Tuning an antibody Fv against a Bacteroidota lacI-type domain protein

The starting design was an antibody Fv that had no well-defined position on its target, an HTH lacI-type domain-containing protein from Bacteroidota. All structures and outcomes here were computed, not measured.

Target sequence: MKYTTIIDIAQTLGISKSTVSRALRGDNQNVSKETKQKILAMAEKMGYTRNELAVNLRRQSTRTIGIVVPELQTPFYMNFIACAQQELNKEGYRIILAQSDENPDIELSNLQMFQDCRVEGILISVCHTKRNLEIYQRIIKKRHTYGIL

Starting design: VH: EVQLQESGPSLVKPSQTLSLTCSVTGDSITSNLWSWIRKFPGNKLEYMGYITKSGRTYYHPSLKSRISITRDTSKNQYYLQLNSVTTEDTATYYCASGGLDVWGAGTTVTVSS VL: DIVLTQSPATLSVTPGDSVSLSCRASQSLYINLHWYQQKSHESPRLLIKYTTIRLSGIPSRFSGSGSGTDFTLSINSVETEDFGMYFCQQSPGRTYTFGGGTKLEIK

The two are predicted to dock like this:
């Protein structure tokens, strides 16, 4: 791995990593403007990139639910998505929508994307009961929430 | 075990319509996505399109003005129709299941005067 | 459209050799790349789906690797039954394309 870390910046500047972390988060009350500018300049020089996915991984929660439907034009699916979004919003969850177009290959590609985004649950209208069975079983084993329409 | 078999003419004249049938056994035509693919002389494969479980279709953009894929659920068959053929449509035509994991034997169609 | 470029166009080998067939995509496919074998007078046969997943009944000497834009089919210790055409194919969405193929032939 060739990425610069917060520890690398802290070591290069001779300051604590918590000071570097606070500066990169934009905490102006606990880090002076002069120190913050110094840290931001070093981070840019060393190629540091704050990865929102890596931040979510450290928090161990994405608060995101994936939903796969055959298409987004049928009133049944539109109403289901609207209701699901309202209920999930009450609990602080966002949704990611994907269409399978009744194609199991598109369905699988969407499930792969949800796994990469670390969604906390998946609601799906499956295209074929058996063709992607192994991937559904793997998703159920890794996730605590799985809904089939 | 799913099996697919193509049938239709081996010779079609230019400007005519090519019509092929795929007979499916071992699965219901409404349980899967079904495809048409062709192989040109020189070993070039072209994906032509599919028909879904509900009867919706996808066509490759280069063929969209000339191609039609339909089905007959009572006969468990689906069909390819390619209009206004030219000699460049000479190929071996295959039907296949949605994952392209089961293929028919193929049928060679020559377009010639 | 996504273009798949296979190389080499022809690969001449002796049974027992190990070979690698290349497929390069014009844009990232992630892992959505599949490999087919077609012997003379036969239909294409799916060997590897989603870059690395060998289908049931495919000998373990076949393996796939890669991601993004660069993909490889490897055949360890080629057997006489392996000679024929090999195609890569992508299916990340509604557009499906095949590579131009690699012919594996006896030297």
């Amino acid at each position: 791995m060739k990425y610069t870390t917060i520890i690398d910046i802290a070591q290069t500047l001779g300051i604590s990593k918590s000071t570097v972390s606070r500066a990169l988060r934009g905490d102006n009350q606990n880090v002076s403007k002069e120190t913050k500018q110094k840290i931001l300049a070093m981070a840019e020089k060393m190629g540091y990139t704050r990865n929102e996915l890596a931040v979510n991984l450290r928090r161990q929660s994405t608060r995101t639910i994936g939903i796969v439907v055959p298409e987004l034009q049928t009133p049944f699916y539109m109403n289901f998505i609207a209701c699901a979004q309202q209920e999930l919003n009450k609990e602080g969850y966002r949704i990611i929508l994907a269409q399978s177009d009744e194609n199991p290959d598109i369905e699988l590609s969407n499930l792969q994307m949800f796994q990469d985004c670390r969604v906390e649950g998946i609601l799906i209208s499956v295209c074929h009961t058996k063709r992607n069975l192994e991937i559904y079983q793997r998703i159920i084993k890794k996730r605590h929430t799985y809904g089939i329409l | 075990e799913v099996q697919l078999q193509e049938s239709g003419p081996s010779l079609v004249k230019p400007s005519q319509t090519l019509s092929l049938t795929c007979s499916v056994t071992g699965d219901s035509i409404t349980s899967n996505l079904w495809s048409w693919i062709r192989k040109f002389p020189g070993n070039k494969l072209e994906y032509m399109g599919y028909i879904t479980k509900s009867g919706r279709t996808y066509y490759h953009p280069s063929l969209k003005s000339r191609i039609s894929i339909t089905r007959d659920t009572s006969k468990n068959q689906y069909y390819l129709q390619l209009n206004s053929v030219t000699t460049e449509d000479t190929a071996t035509y295959y039907c296949a299941s949605g994952g392209l994991d089961v293929w028919g034997a193929g049928t060679t169609v020559t377009v010639s005067s | 459209d996504i273009v798949l470029t296979q190389s080499p166009a022809t690969l001449s080998v002796t049974p027992g050799d190990s070979v690698s067939l290349s497929c390069r995509a014009s844009q990232s496919l992630y892992i959505n790349l599949h490999w087919y074998q077609q012997k003379s007078h036969e239909s294409p046969r799916l060997l590897i789906k989603y870059t690395t997943i060998r289908l049931s009944g495919i000998p373990s000497r076949f393996s796939g690797s890669g991601s993004g834009t660069d993909f490889t089919l490897s055949i360890n210790s080629v057997e006489t039954e392996d000679f024929g055409m090999y195609f890569c194919q992508q299916s990340p969405g509604r557009t499906y394309t095949f590579g131009g193929g690699t012919k594996l032939e006896i030297k």

Binder residues carry H: or L: for the heavy or light chain and are numbered sequentially along each. Unprefixed residues belong to the target.

Trial 1 made H:S54D in CDR-H2, which lowered predicted affinity. Neither the serine nor the aspartate version docked convincingly, so no contact explained the drop.

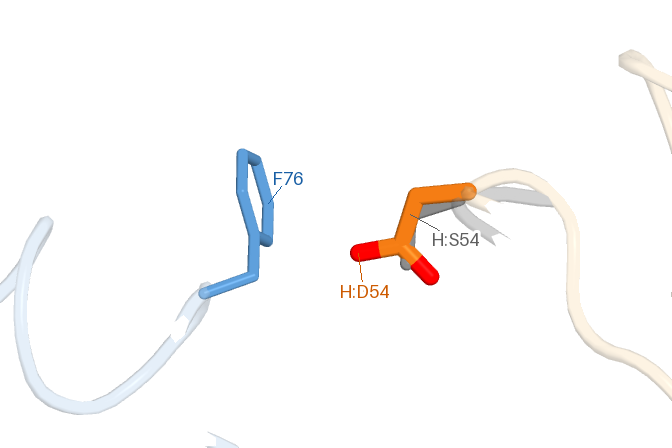
H:S54D near Phe76, with the old binder laid onto the new pose, the old side chain gray, the new one orange and the target blue. Throughout, dashed lines are the polar contacts of just the one model drawn; a bond that most other predictions lack is treated as absent in the text.

In trial 2, the H:T52D substitution reduced predicted affinity. This acid in CDR-H2 also left the complex unresolved, and the starting design stayed.

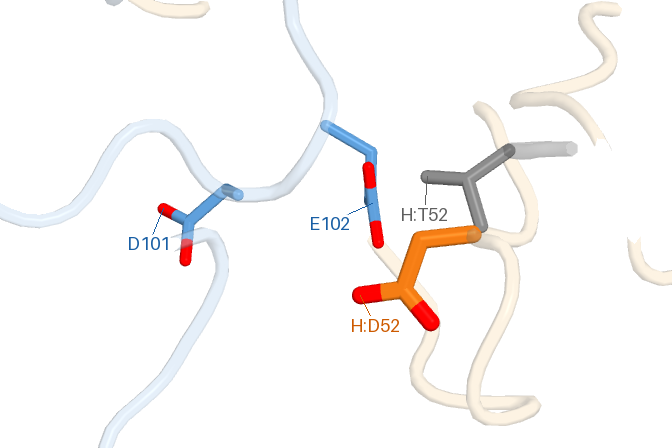
H:T52D with the target's Asp101 and Glu102.

With H:G99L/L:R94M/L:Y96R in trial 3, the model predicted weaker binding. These mutations in CDR-H3 and CDR-L3 produced no reliable pose to interpret and were dropped.

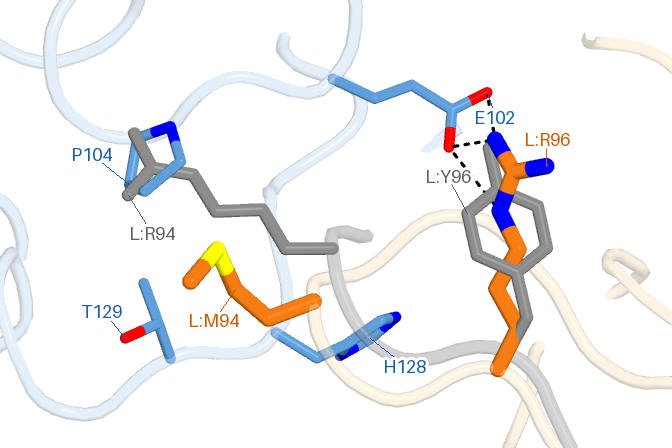
L:Y96R/L:R94M with Glu102, Pro104, His128 and Thr129, the old binder laid onto the new pose.

When H:N32D was applied in trial 4, predicted binding went up. The Fv now took a definite position, with the new CDR-H1 aspartate forming a salt bridge to Arg131 in a target loop. Aspartate is about the size of asparagine but negatively charged, so that pairing plausibly anchored the complex. This became the working design.

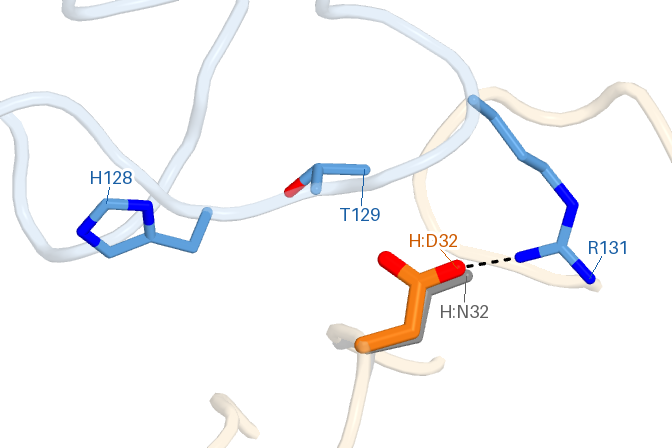
H:N32D with His128, Thr129 and Arg131.

In trial 5, the H:Y50L/H:R56Y/H:S97G/H:D101S variant was predicted to bind far less favorably than the working design. In CDR-H2, H:Tyr50 had packed against and hydrogen-bonded to Asn103, while H:Arg56 had rested on Glu71 and hydrogen-bonded to Gln73. In CDR-H3, H:Ser97 had grazed Arg131 and H:Asp101 had formed a salt bridge with it. The variant had no dependable pose, perhaps because so many polar partners went at once.

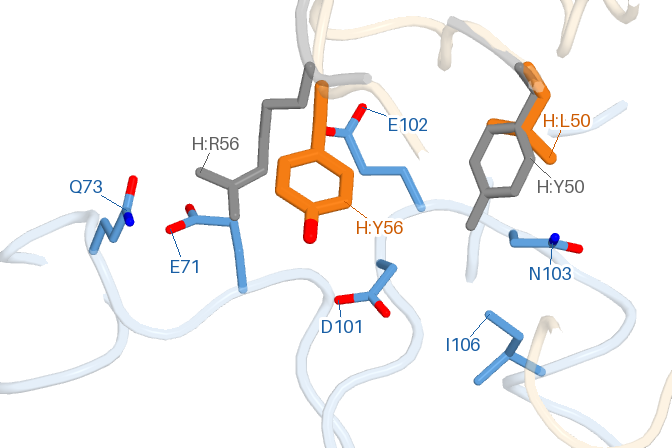
H:R56Y/H:Y50L with Glu71, Gln73 and Asn103, the variant laid onto the earlier pose.

The verdict on H:S31P/L:I53V/L:S91H/L:Y96W in trial 6 was that predicted binding deteriorated. L:Tyr96 had hydrogen-bonded to Asn103 and Asp105, and L:Ile53 had packed against Ile135 and Arg138. H:Ser31 had only brushed His128, as L:Ser91 had Asp105 and Ile106. The pose became uncertain. Tryptophan lacks tyrosine's hydroxyl, which may have mattered, but no mutation was isolated.

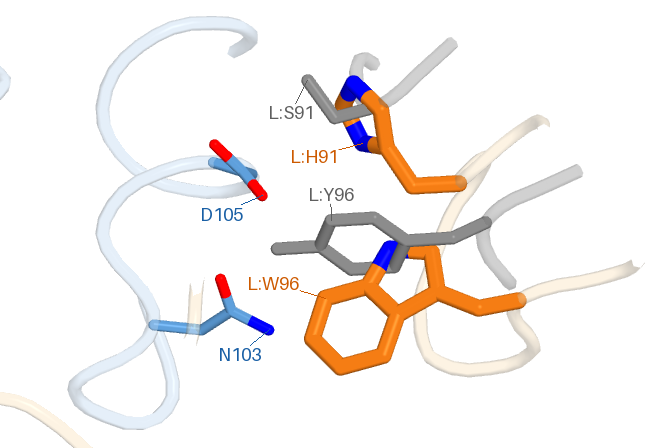
L:Y96W/L:S91H with Asn103 and Asp105.

Trial 7 made H:L33N in CDR-H1, which raised predicted affinity. The leucine had leaned on Asn103, whereas the asparagine hydrogen-bonded to the backbone of Glu102. Elsewhere, L:Ile31 gained packing on Ile139 and L:Ser91 a hydrogen bond to Asp105. A slightly better seating of the Fv may have contributed, and the mutation was carried forward.

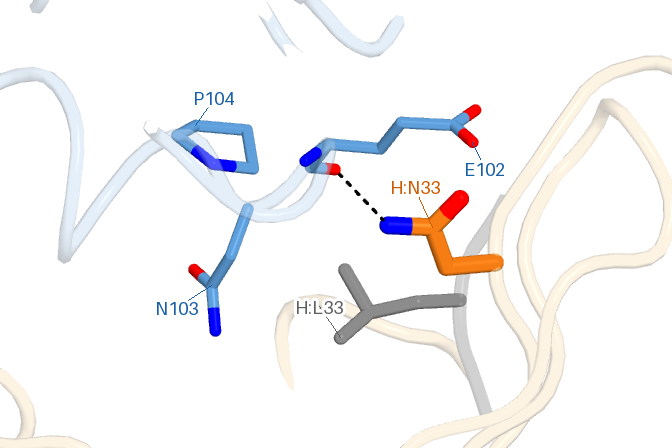
H:L33N with Glu102, Asn103 and Pro104.

In trial 8, the H:N33W/H:T52A/H:K53V/L:Y50H combination enhanced predicted affinity. H:Trp33 traded the backbone hydrogen bond for packing against Pro104, His128 and Arg131, all good partners for a broad aromatic ring. H:Ala52 still packed on Glu102 but lost threonine's hydrogen bond to it. Position H:53 remained peripheral, grazing Cys127 and His128 instead of Glu102 and His128. In CDR-L2, L:His50 kept tyrosine's contact with Leu108 but not those with Asp105 and Ile135.

The pose also shifted. H:Asp32 and the H:Ser31 backbone gained hydrogen bonds to His128, and H:Arg56 packed on Glu102. The light chain released Ile135 and Ile139, and L:Ser91 lost its bond to Asp105. Credit belonged to the whole set, which entered the working design.

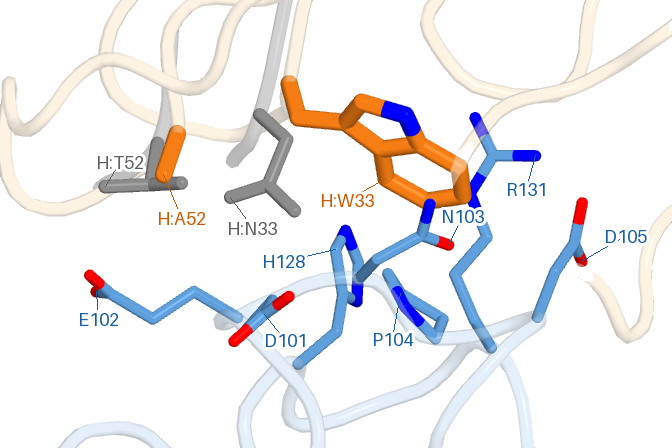
H:N33W/H:T52A with Glu102, Pro104, His128 and Arg131.

With H:S31T/H:W33E/H:R56K in trial 9, the modelled binder held the target much less tightly. H:Glu33 kept contact with Pro104 and formed a salt bridge to Arg131, but the ring's packing on His128 and Arg131 disappeared, and H:Asp101 lost its own bridge. The new acid may simply have competed for the arginine. H:Lys56 paired only with Glu71, where arginine had also engaged Glu102, and both H:Thr31 and H:Asp32 lacked the earlier bonds to His128. New light-chain contacts with Asn103, Ser109 and Gln112 evidently did not compensate.

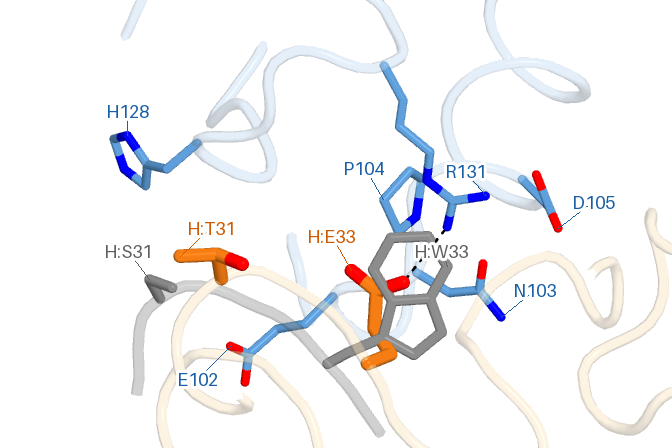
H:W33E/H:S31T with Pro104, His128 and Arg131.

When H:D32P/H:S54L/L:Y96L was applied in trial 10, predicted binding fell sharply. H:Asp32 had held His128 and Arg131, H:Ser54 had hydrogen-bonded to Glu102, and L:Tyr96 had packed on and hydrogen-bonded to Asp105. None of the nonpolar replacement side chains could make such bonds, which probably explains why the Fv no longer docked clearly.

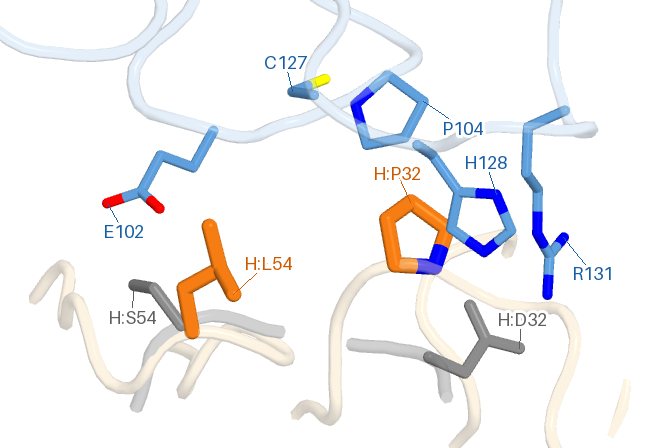
H:D32P/H:S54L with Glu102, His128 and Arg131, the variant laid onto the earlier pose.

In trial 11, the H:Y50W variant was predicted to bind less favorably than the working design. Tryptophan preserved the packing on Asn103 but lost the hydrogen bond to the backbone of the target's Asp101, although L:Arg94 gained packing on that residue. This single mutation suggested that tyrosine's hydroxyl was worth more here than a larger ring.

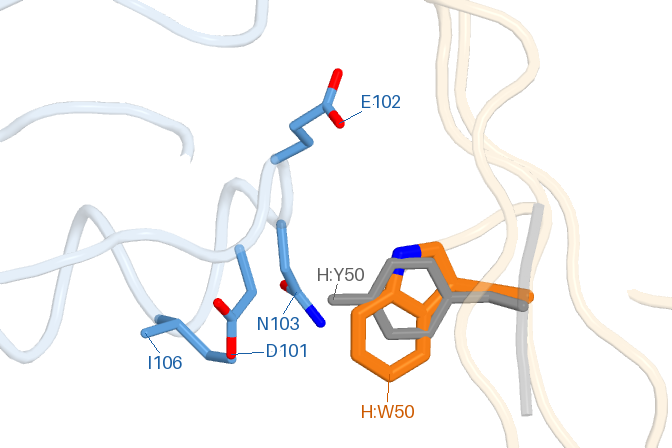
H:Y50W with the target's Asp101, Glu102 and Asn103.

The verdict on L:L55E in trial 12 was that predicted binding held about steady. This CDR-L2 position made no lasting target contact with either side chain, so the added charge had no partner there. The leucine stayed.

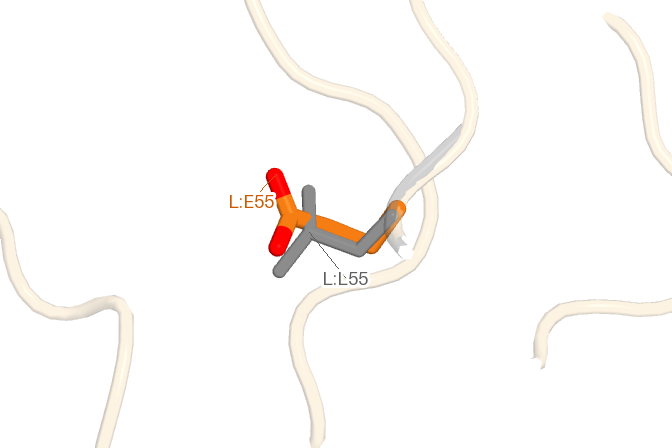
L:L55E, with no target residue close enough to be drawn.

Trial 13 made L:T51A, which left predicted affinity essentially unchanged. This CDR-L2 residue also lay off the interface before and after, and the mutation was not kept.

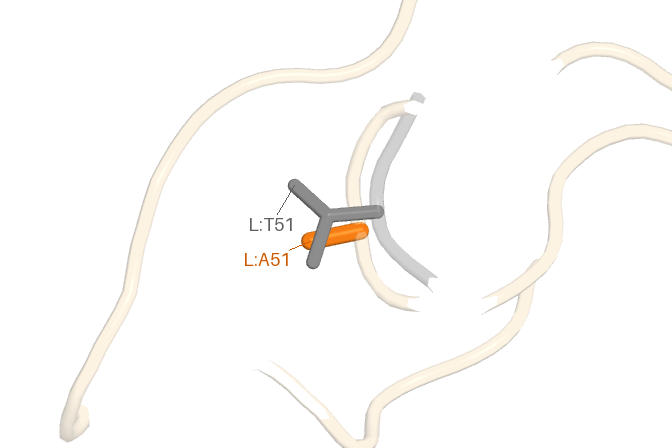
L:T51A, with no target residue in drawing range.

In trial 14, the L:G93L substitution was roughly neutral for predicted affinity. Like the glycine, the CDR-L3 leucine only grazed Ile106. L:Arg94 gained packing on the target's Asp101 and Ile106, and L:Tyr96 a hydrogen bond to Asn103, yet the extra contacts brought no net benefit. The glycine was retained.

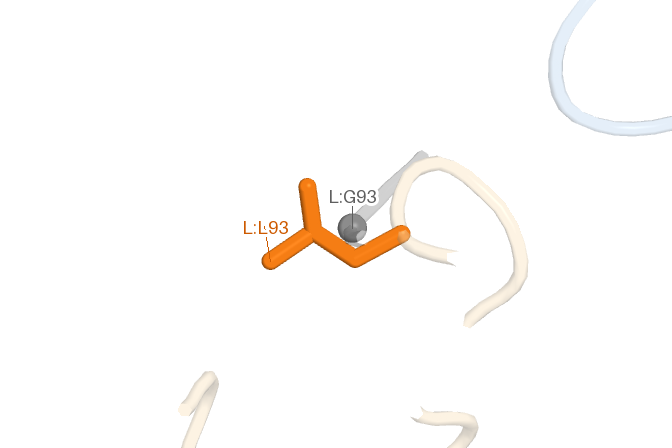
L:G93L, with no target residue near enough to show.

With H:I29V/H:S31D/L:T95P in trial 15, the modelled binder gripped the target more tightly. None of the new residues touched the target consistently, and position H:31 lost its backbone bond to His128. H:Asp32 also released His128, and H:Tyr50 stopped packing on Asn103. However, L:Tyr30 in CDR-L1 moved from Gln112 to pack on Met113, hydrogen-bonding to that residue's backbone and to Asp116. The benefit was presumably indirect, perhaps through altered loop shapes, and the set joined the working design.

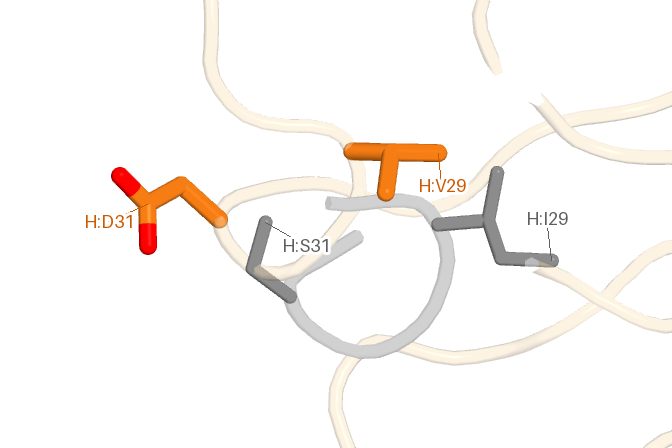
H:S31D/H:I29V, with no target residue close enough to be drawn.

When H:S54H/L:N32Y/L:K49H was applied in trial 16, predicted binding dropped steeply. H:Ser54 had hydrogen-bonded to Glu102 and L:Asn32 to Ser109. The framework residue L:Lys49 had packed against Asp105 and formed a salt bridge with it, despite lying near the like-charged Arg131. No credible pose remained. Bulky rings may have crowded the small polar sites, and a mostly neutral histidine would replace lysine's charge poorly.

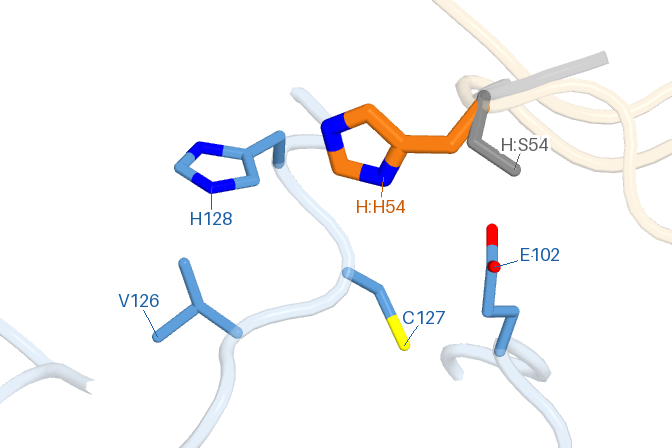
H:S54H with Glu102, Val126, Cys127 and His128.

In trial 17, the H:D32N/H:R56K/L:Y30Q/L:N32S variant was computed to bind far less favorably than the working design. H:Asn32 offered Arg131 only a hydrogen bond, and H:Asp101 lost its salt bridge too. H:Lys56 paired with Glu71 instead of Glu102. L:Gln30 merely brushed Ser109 and Met113, giving up tyrosine's hold on Met113 and Asp116, while L:Ser32 preserved the bond to Ser109. New contacts from H:Asp31 to His128 and H:Trp33 to Asp105 came with the loss of a bond from L:His50 to the Asp105 backbone. Similar-looking replacements had apparently weakened several anchors together.

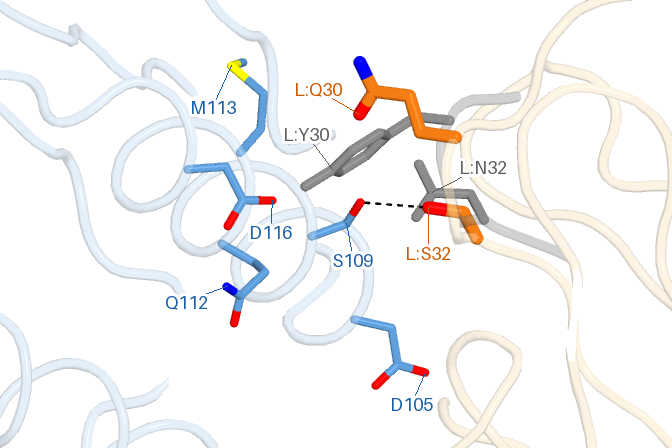
L:Y30Q/L:N32S with Ser109, Met113 and Asp116.

The best design overall came from trial 15 and carried H:I29V/H:S31D/H:N32D/H:L33W/H:T52A/H:K53V/L:Y50H/L:T95P. Its predicted binding was far better than that of the start, although the modelled interface was only moderately certain.

Final design: VH: EVQLQESGPSLVKPSQTLSLTCSVTGDSVTDDWWSWIRKFPGNKLEYMGYIAVSGRTYYHPSLKSRISITRDTSKNQYYLQLNSVTTEDTATYYCASGGLDVWGAGTTVTVSS VL: DIVLTQSPATLSVTPGDSVSLSCRASQSLYINLHWYQQKSHESPRLLIKHTTIRLSGIPSRFSGSGSGTDFTLSINSVETEDFGMYFCQQSPGRPYTFGGGTKLEIK

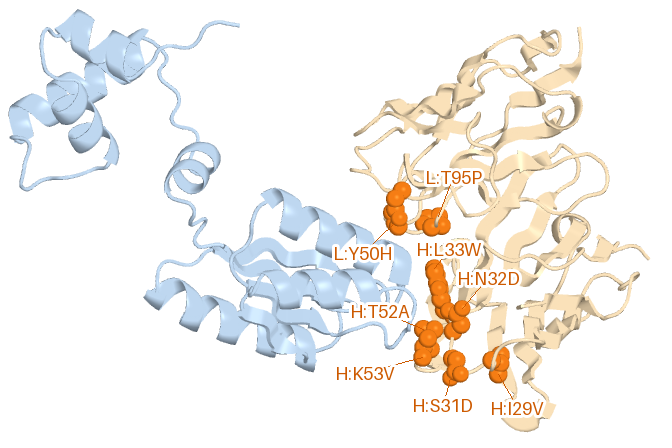
The final complex, with the target pale blue, the binder pale orange and side chains that differ from the start as orange spheres.

The predictions favored a binder that matched this target's charges. Arg131 called for acids at H:32 and H:101, with the evidence clearest for H:Asp32, which was tested alone. The acidic loop at the target's Asp101 and Glu102 suited arginines at L:94 and H:56, along with hydroxyls from H:Tyr50, H:Ser54 and H:Tyr58. Beside them, H:Trp33 covered Asn103 and Pro104, while the smaller H:Ala52 and H:Val53 packed on Glu102 and His128.

Along the adjoining helix, the models favored a positive L:Lys49 at Asp105, L:His50 against Asp105 and Leu108, and a small polar residue at L:32 for Ser109. Tyrosines, which both pack and hydrogen-bond, served at L:96 for Asn103 and Ile106 and at L:30 for Met113 and Asp116.

The predictions argued against tryptophan at H:50 and, less directly because the mutations came in groups, against an acid at H:33, lysine at H:56, bulk at H:54 and removing the acids facing Arg131. Single mutations at L:51, L:55 and L:93, on or beyond the rim of the interface, offered no predicted gain.